# Fitting a nanobody to a charged, helical surface

How does a protein grip a surface where charged and greasy side chains lie side by side? Covering hydrocarbon is generally favorable, but stripping water from a charge is costly unless something replaces it. That is the problem at this largely helical site on an NADPH-dependent FMN reductase-like domain-containing protein from Paenibacillaceae.

The target sequence: MNIVIIAGSNRKGATSTRLAEYVEGLIKEQHANVKLFDLYRSPVPFYSTDQPYSDHAALKELKQAVLNADGIILATPEYHGSISGVLKNALDHLSQEHFGNKPVLSMSSSGGAVGVSSLQQLQAIVRNLHGINMPEWISIGGEQRNWFEPGGSGVGHDMEVRIRRALGAFLEFTQRLAVKV

Our starting binder, a nanobody: QVQLQESGGGLVQAGGSLRLSCTTSGFTSKFSVLSWFRQAPGEEREFVGEILTLGAITRYADSVKGRFTISRDNAKNTFYLQMNSLKTEDTAVYYCARESLLELMLGREDDPPWGQGTQVTVSS

Backbone model:
Amino acid sequence: MNIVIIAGSNRKGATSTRLAEYVEGLIKEQHANVKLFDLYRSPVPFYSTDQPYSDHAALKELKQAVLNADGIILATPEYHGSISGVLKNALDHLSQEHFGNKPVLSMSSSGGAVGVSSLQQLQAIVRNLHGINMPEWISIGGEQRNWFEPGGSGVGHDMEVRIRRALGAFLEFTQRLAVKV
Amino acid sequence: QVQLQESGGGLVQAGGSLRLSCTTSGFTSKFSVLSWFRQAPGEEREFVGEILTLGAITRYADSVKGRFTISRDNAKNTFYLQMNSLKTEDTAVYYCARESLLELMLGREDDPPWGQGTQVTVSS
Repeated sequence: MNIVIIAGSNRKGATSTRLAEYVEGLIKEQHANVKLFDLYRSPVPFYSTDQPYSDHAALKELKQAVLNADGIILATPEYHGSISGVLKNALDHLSQEHFGNKPVLSMSSSGGAVGVSSLQQLQAIVRNLHGINMPEWISIGGEQRNWFEPGGSGVGHDMEVRIRRALGAFLEFTQRLAVKV
Repeated sequence: QVQLQESGGGLVQAGGSLRLSCTTSGFTSKFSVLSWFRQAPGEEREFVGEILTLGAITRYADSVKGRFTISRDNAKNTFYLQMNSLKTEDTAVYYCARESLLELMLGREDDPPWGQGTQVTVSS
């Protein structure tokens, strides 16, 4: 079972990236194959229908990672009530070939209490890409962000339980839907 | 077929300790929650505690927190409930259950499969 995580921030030390890394660690403990694609470390070009992209190494890696994945995890900060521009741009390079019939778990971080607006927009994007939205998502907001800061105390017990329940359901669904394409 | 068998119940004096076992077989799900429930005569079945297989994190009912501990042995497909500082109100039939995290998220139409249970009696 192959999982790809797209960390959708271009900021060093972003909370959403640290959340993605936390989830990556949990998947590795289960001995599942996981690849974290960090858009800060591996930015991709602005999408254009007029541009040939055949030689762009980071874009080829992104496309191949998602193509080979059985399940997809998307992590984003909430910017202006929406997903990050860098995540949207990366998703604009992808299609039904990469997302079709695959479970997608959405995760967000917000400076406000809850980052629901970005998660709702991800549902629409994922549906358009023919991905299967998980019924539950992971949202980190307000004081919960401090748990991911340097020197932080870690995720509180109740949130840790919620993260593991949502992730476990996603991994189980992904395993059941894994098919040869 | 999922099969669950509780064992280790018995009679114990208040303040004593007891360890229950739940042996499970027939699993088709890797990402699950294992739970302990109990039912006293004439009462509804109540939650005692749970352990998630993803990262082995536990949660307990307030009435047993600090006194009961859940653990697992993956090699034996066995889960344990260590009960310390037992009180007469802990007298009940104890049941274990296993549920897929996916099925929990999607909602269940029926109760989880139950074992036969094991009787715990705490005398004063």

Every structure and every shift in binding here is a computed prediction, unchecked by experiment. Numbering runs sequentially along each chain, without an antibody scheme. Each design edits the current lead, the best binder so far.

## The helix face and its flanks

We begin in the binder's CDR1 loop with S29A, at a serine that hydrogen-bonds to target Glu172. The result is a predicted loss. Alanine finds no steady partner, and although binder Ser100 and Leu101 pick up bonds to Glu172, they apparently fail to compensate for the missing hydroxyl.

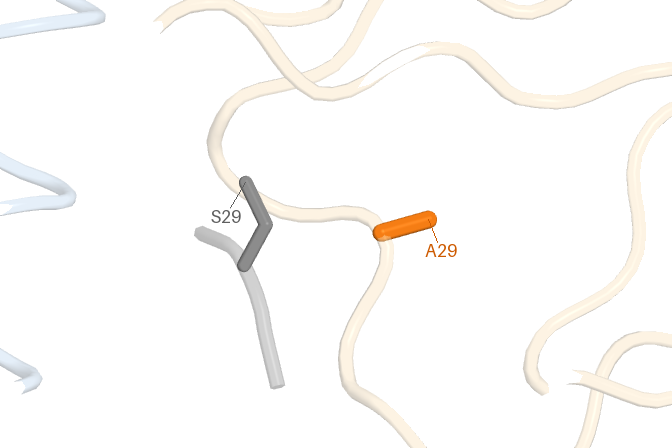
S29A with the old binder overlaid on the new pose, old side chain gray and new orange; target residues, blue in other close-ups, are too distant to appear. In every panel, a dashed line is a polar contact in that particular model; the discussion ignores those that don't recur across predictions.

In CDR2, L52W and I57E come together. Leu52 rests on target Arg164, while Ile57 touches target His157, Glu160, Val161 and Arg164. This design is expected to be a far weaker binder. No reliable pose emerges; tryptophan's bulk or an acid near Glu160 could be responsible.

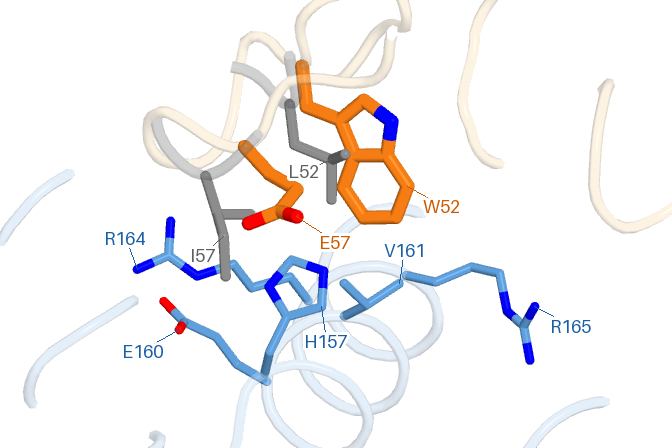
L52W and I57E beside target His157, Glu160, Val161, Arg164 and Arg165.

L54D replaces a CDR2 leucine that lies against target Gln30, Arg164 and Leu167. The edit is expected to hurt. Aspartate forms a salt bridge with Arg164 but gives up the packing and a backbone hydrogen bond, probably a poor trade.

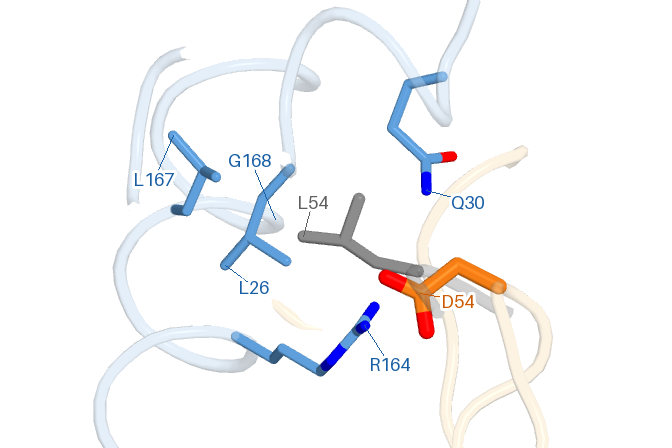
L54D near target Gln30, Arg164 and Leu167.

L54F puts a ring in place of that same leucine. We get a predicted gain, and this becomes the current lead. Phenylalanine keeps leucine's contacts and also reaches target Leu26, Gly168 and Leu171, suggesting that it fills a nonpolar patch more completely.

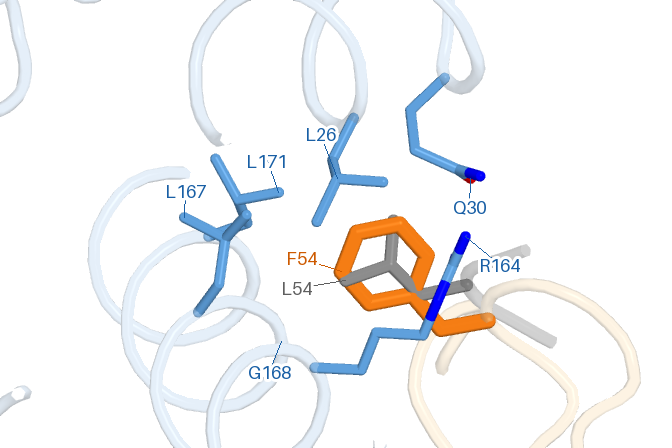
L54F among target Leu26, Gln30, Arg164, Leu167, Gly168 and Leu171.

Back in CDR1, V33E changes a valine that only grazes target Arg165. The predicted loss is large. An acid beside arginine sounds attractive, but the complex cannot be modelled with confidence, so contacts offer no explanation.

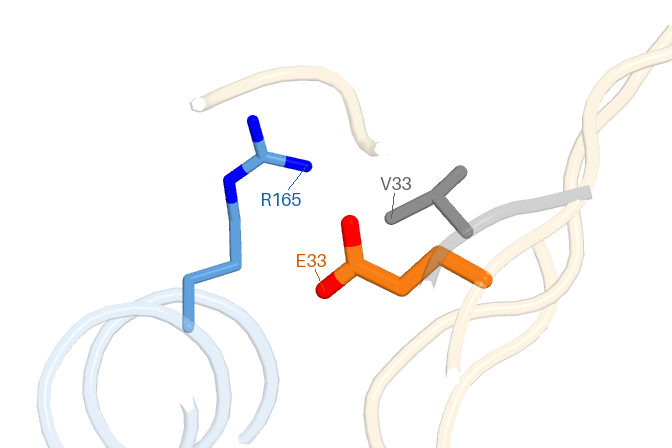
V33E overlaid on the earlier pose, beside target Arg165.

F54E swaps out the ring spanning the target patch around Leu167 and Leu171. By the score, it is inferior. Glutamate touches only target Gln30, which again suggests that this spot favors hydrocarbon over charge.

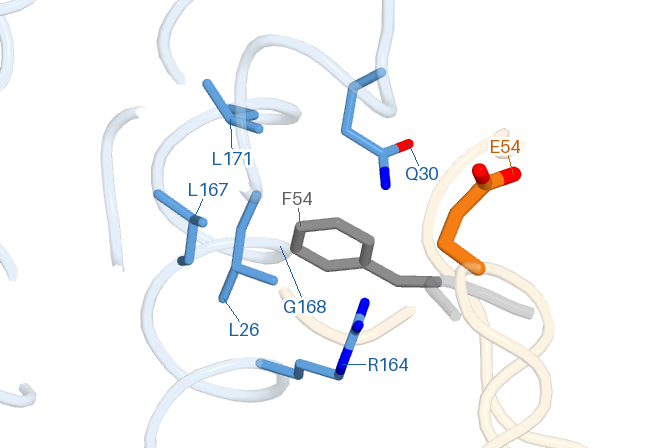
F54E with target Leu26, Gln30, Arg164, Leu167 and Leu171.

## CDR3 and the neighboring loops

M105F edits a CDR3 methionine that contacts target Met134, Pro135, Glu136 and Ala169. We expect a weaker binder. The ring keeps those partners and adds target Ala166, so added contact need not help; perhaps it is too bulky here.

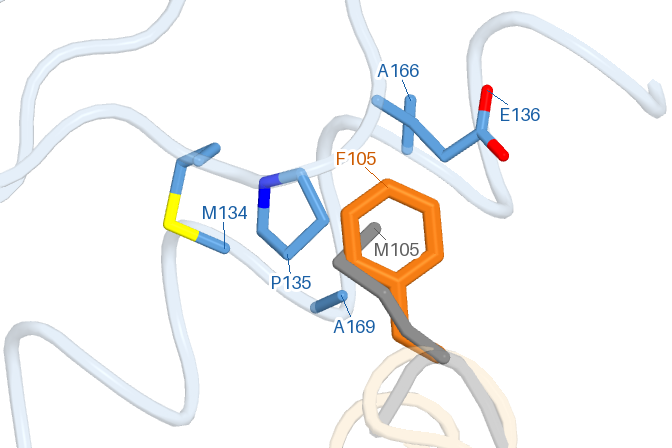
M105F against target Met134, Pro135, Glu136, Ala166 and Ala169.

Nearby, L102R replaces a leucine nestled against target Ala169, Glu172, Phe173 and Arg176. This is expected to hurt badly. Arginine loses Ala169 and brings its positive charge close to Arg176, making repulsion a likely contributor.

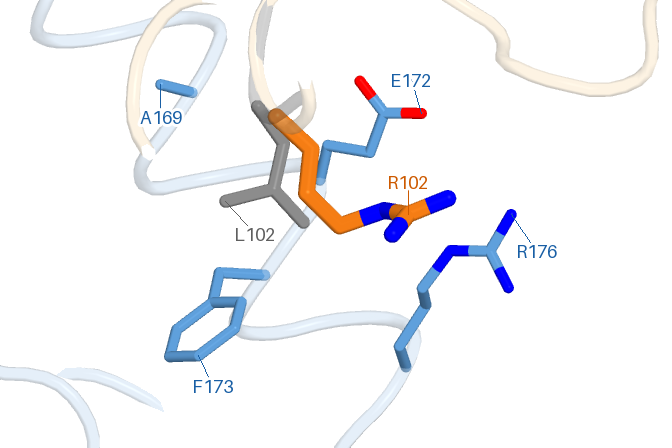
L102R beside target Ala169, Glu172, Phe173 and Arg176.

The next design pairs F54L, at the target's leucine patch, with I57S, at an isoleucine now touching only target Arg164. It comes out as a predicted loss. Ser57 hydrogen-bonds to Arg164, but Leu54 no longer reaches target Leu26, Gly168 or Leu171. Given the earlier comparison at 54, losing the ring probably contributes.

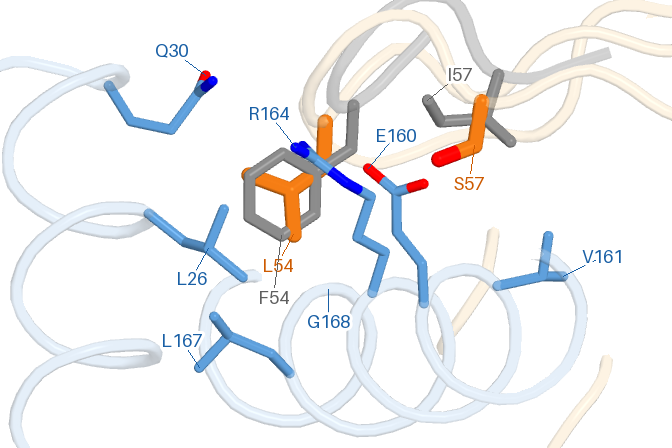
F54L and I57S with target Gln30, Glu160, Val161, Arg164 and Leu167.

L101V and M105A shorten two CDR3 side chains. Leu101 covers target Arg165, Gly168 and Ala169, while Met105 reaches the target loop around Pro135. The pair is superior by the score and joins Phe54 in the current lead. Valine keeps leucine's partners, and alanine retains only target Glu136. Smaller side chains may seat more easily, though we cannot credit either edit alone.

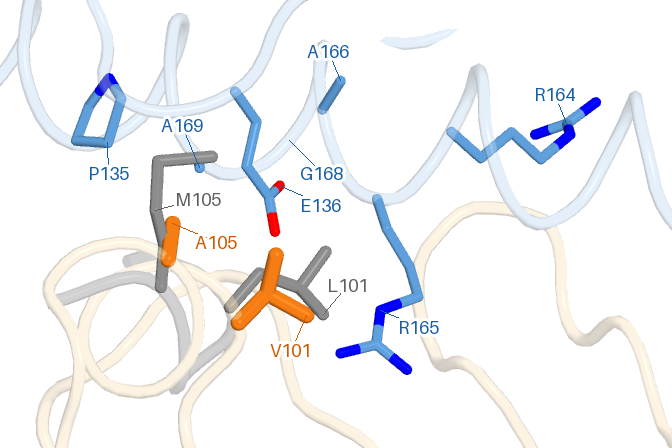
L101V and M105A near target Pro135, Glu136, Arg165, Gly168 and Ala169.

In CDR1, F31H alters a ring lying on target Gln30, Gly168 and Leu171. The design is expected to be a weaker binder. Histidine hydrogen-bonds to target Gln30 and Glu172, while binder Phe54 loses its backbone bond to target Arg164. The new bonds may not repay the cost of burying a polar ring.

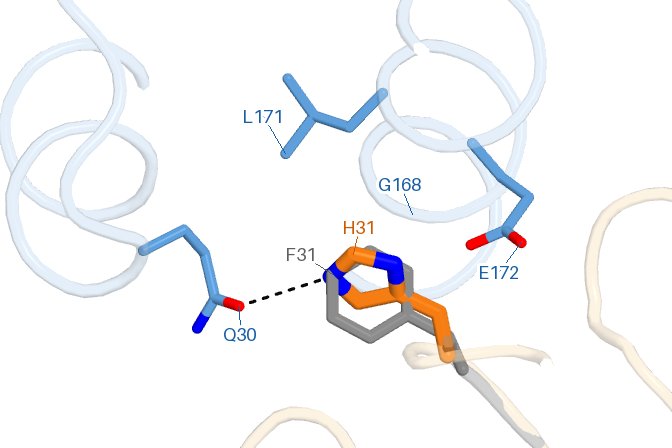
F31H among target Gln30, Gly168, Leu171 and Glu172.

Now take I57P with V101F. Ile57 currently touches target His157, and Val101 covers target Arg165, Gly168 and Ala169. Predicted binding is essentially unchanged, so the current lead stays. Proline meets target Val161 and Arg164, and phenylalanine adds Arg164. The edits may each be neutral, or they may cancel.

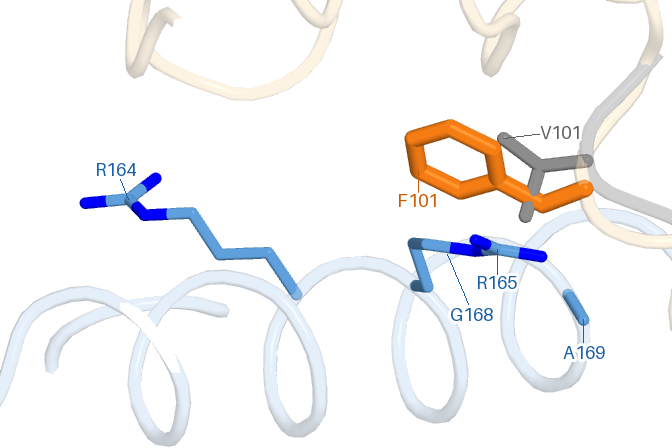
V101F against target Arg164, Arg165, Gly168 and Ala169.

A105S adds a hydroxyl to the alanine resting on target Glu136. That is expected to hurt. Serine merely brushes the target, and binder Val101 loses target Gly168. Plausibly, the hydroxyl sheds water without finding a partner.

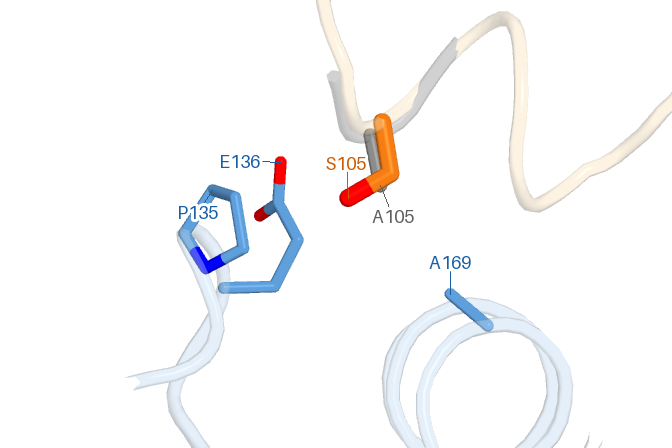
A105S near target Pro135, Glu136 and Ala169.

L102G removes the side chain contacting target Ala169, Glu172, Phe173 and Arg176. Here we see a large predicted loss. No dependable pose remains, probably because glycine both removes packing and loosens the loop.

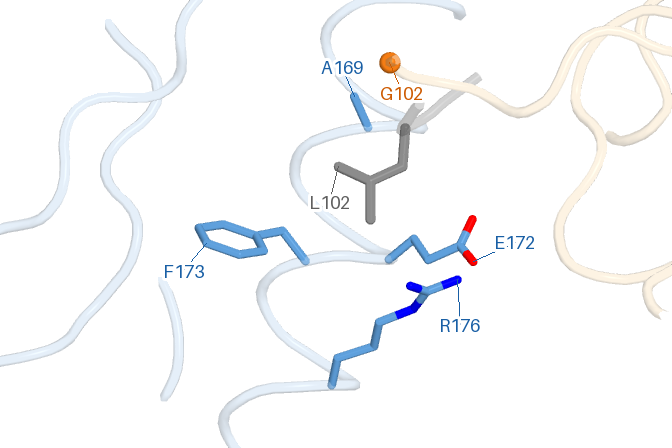
L102G overlaid on the earlier pose, with target Ala169, Glu172, Phe173 and Arg176.

## Along the target helix from His157

I57V and A105L change the residues touching target His157 and Glu136, respectively. Together they are inferior by the score. Valine shifts to target Glu160, Val161 and Arg164, and leucine adds target Pro135 and Ala169. Bulk at 105 may be unwelcome, but its effect is not isolated.

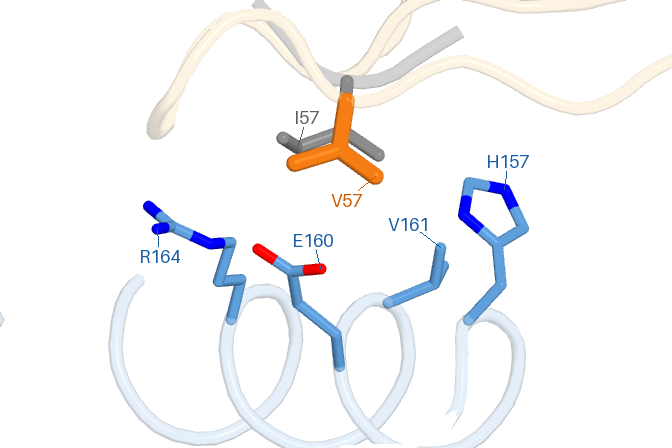
I57V beside target His157, Glu160, Val161 and Arg164.

I57T edits that isoleucine by target His157 on its own. The prediction is a loss. Threonine contacts target Glu160 and Val161 and hydrogen-bonds to Arg164, while binder Val101 loses target Arg165. The polar bond may be worth less than isoleucine's hydrocarbon.

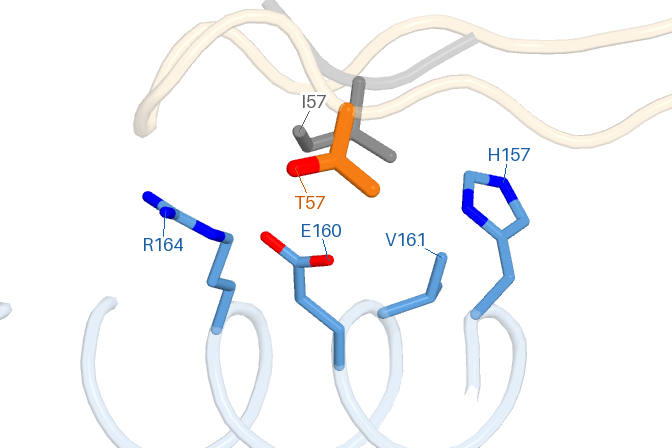
I57T with target His157, Glu160, Val161 and Arg164.

Further along CDR2, R59T replaces an arginine that hardly reaches target His157. The edit is expected to help and enters the current lead. Threonine hydrogen-bonds to His157, although binder Ile57 loses its contact there. A short polar side chain probably suits this edge better than a long, flexible cation.

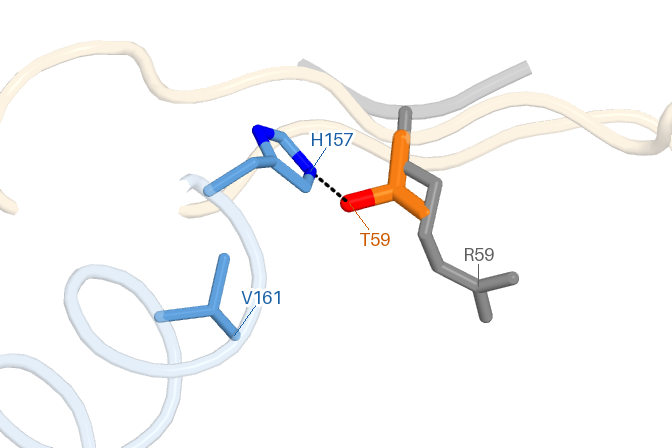
R59T near target His157 and Val161.

V101G and L102P change the CDR3 pair covering the target helix from Arg165 to Arg176. The design is far inferior by the score. It yields no trustworthy pose; lost packing and a distorted backbone are both plausible causes.

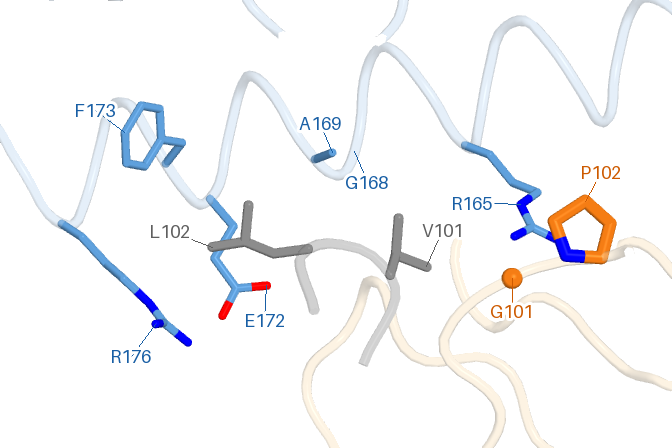
V101G and L102P overlaid on the earlier pose, with target Arg165, Ala169, Phe173 and Arg176.

## The whole interface

The best design carries L54F, R59T, L101V and M105A. Its interface is modelled with confidence, and it is expected to be a far stronger binder than the start.

Its sequence: QVQLQESGGGLVQAGGSLRLSCTTSGFTSKFSVLSWFRQAPGEEREFVGEILTFGAITTYADSVKGRFTISRDNAKNTFYLQMNSLKTEDTAVYYCARESVLELALGREDDPPWGQGTQVTVSS

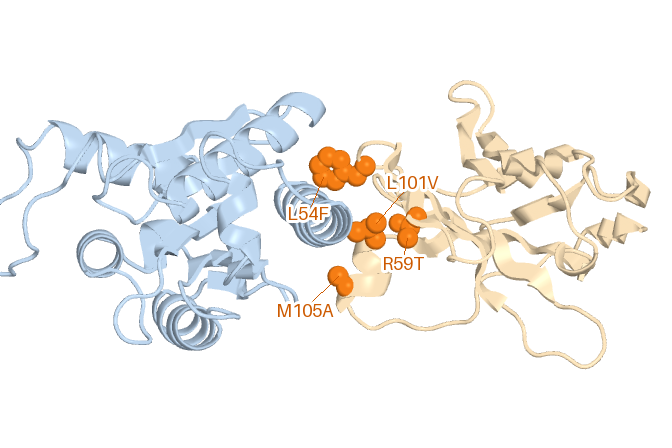
The final complex, target pale blue and binder pale orange, with side chains changed from the start as orange spheres.

So what does this target want? The predictions favor nonpolar side chains along its helix: binder Phe31 and Phe54 around target Gly168 and Leu171, binder Val101 over target Ala169, and binder Leu102 against target Phe173. Position 101 seems tolerant of different hydrophobic sizes, though it is only edited in pairs, whereas every design replacing Leu102 suffers a large predicted loss.

At the binder's edges, the predictions favor small, nonpolar alanine at 105, isoleucine at 57 and a hydrogen-bonding threonine at 59. They also prefer serine to alanine at 29, although its bond is absent from the final model.

They argue against acids at binder positions 33 and 54, a polar ring at 31, positive charge or glycine at 102, and a ring or hydroxyl at 105. On this surface, a new salt bridge or hydrogen bond is seldom predicted to pay when it replaces a well-packed hydrophobic side chain.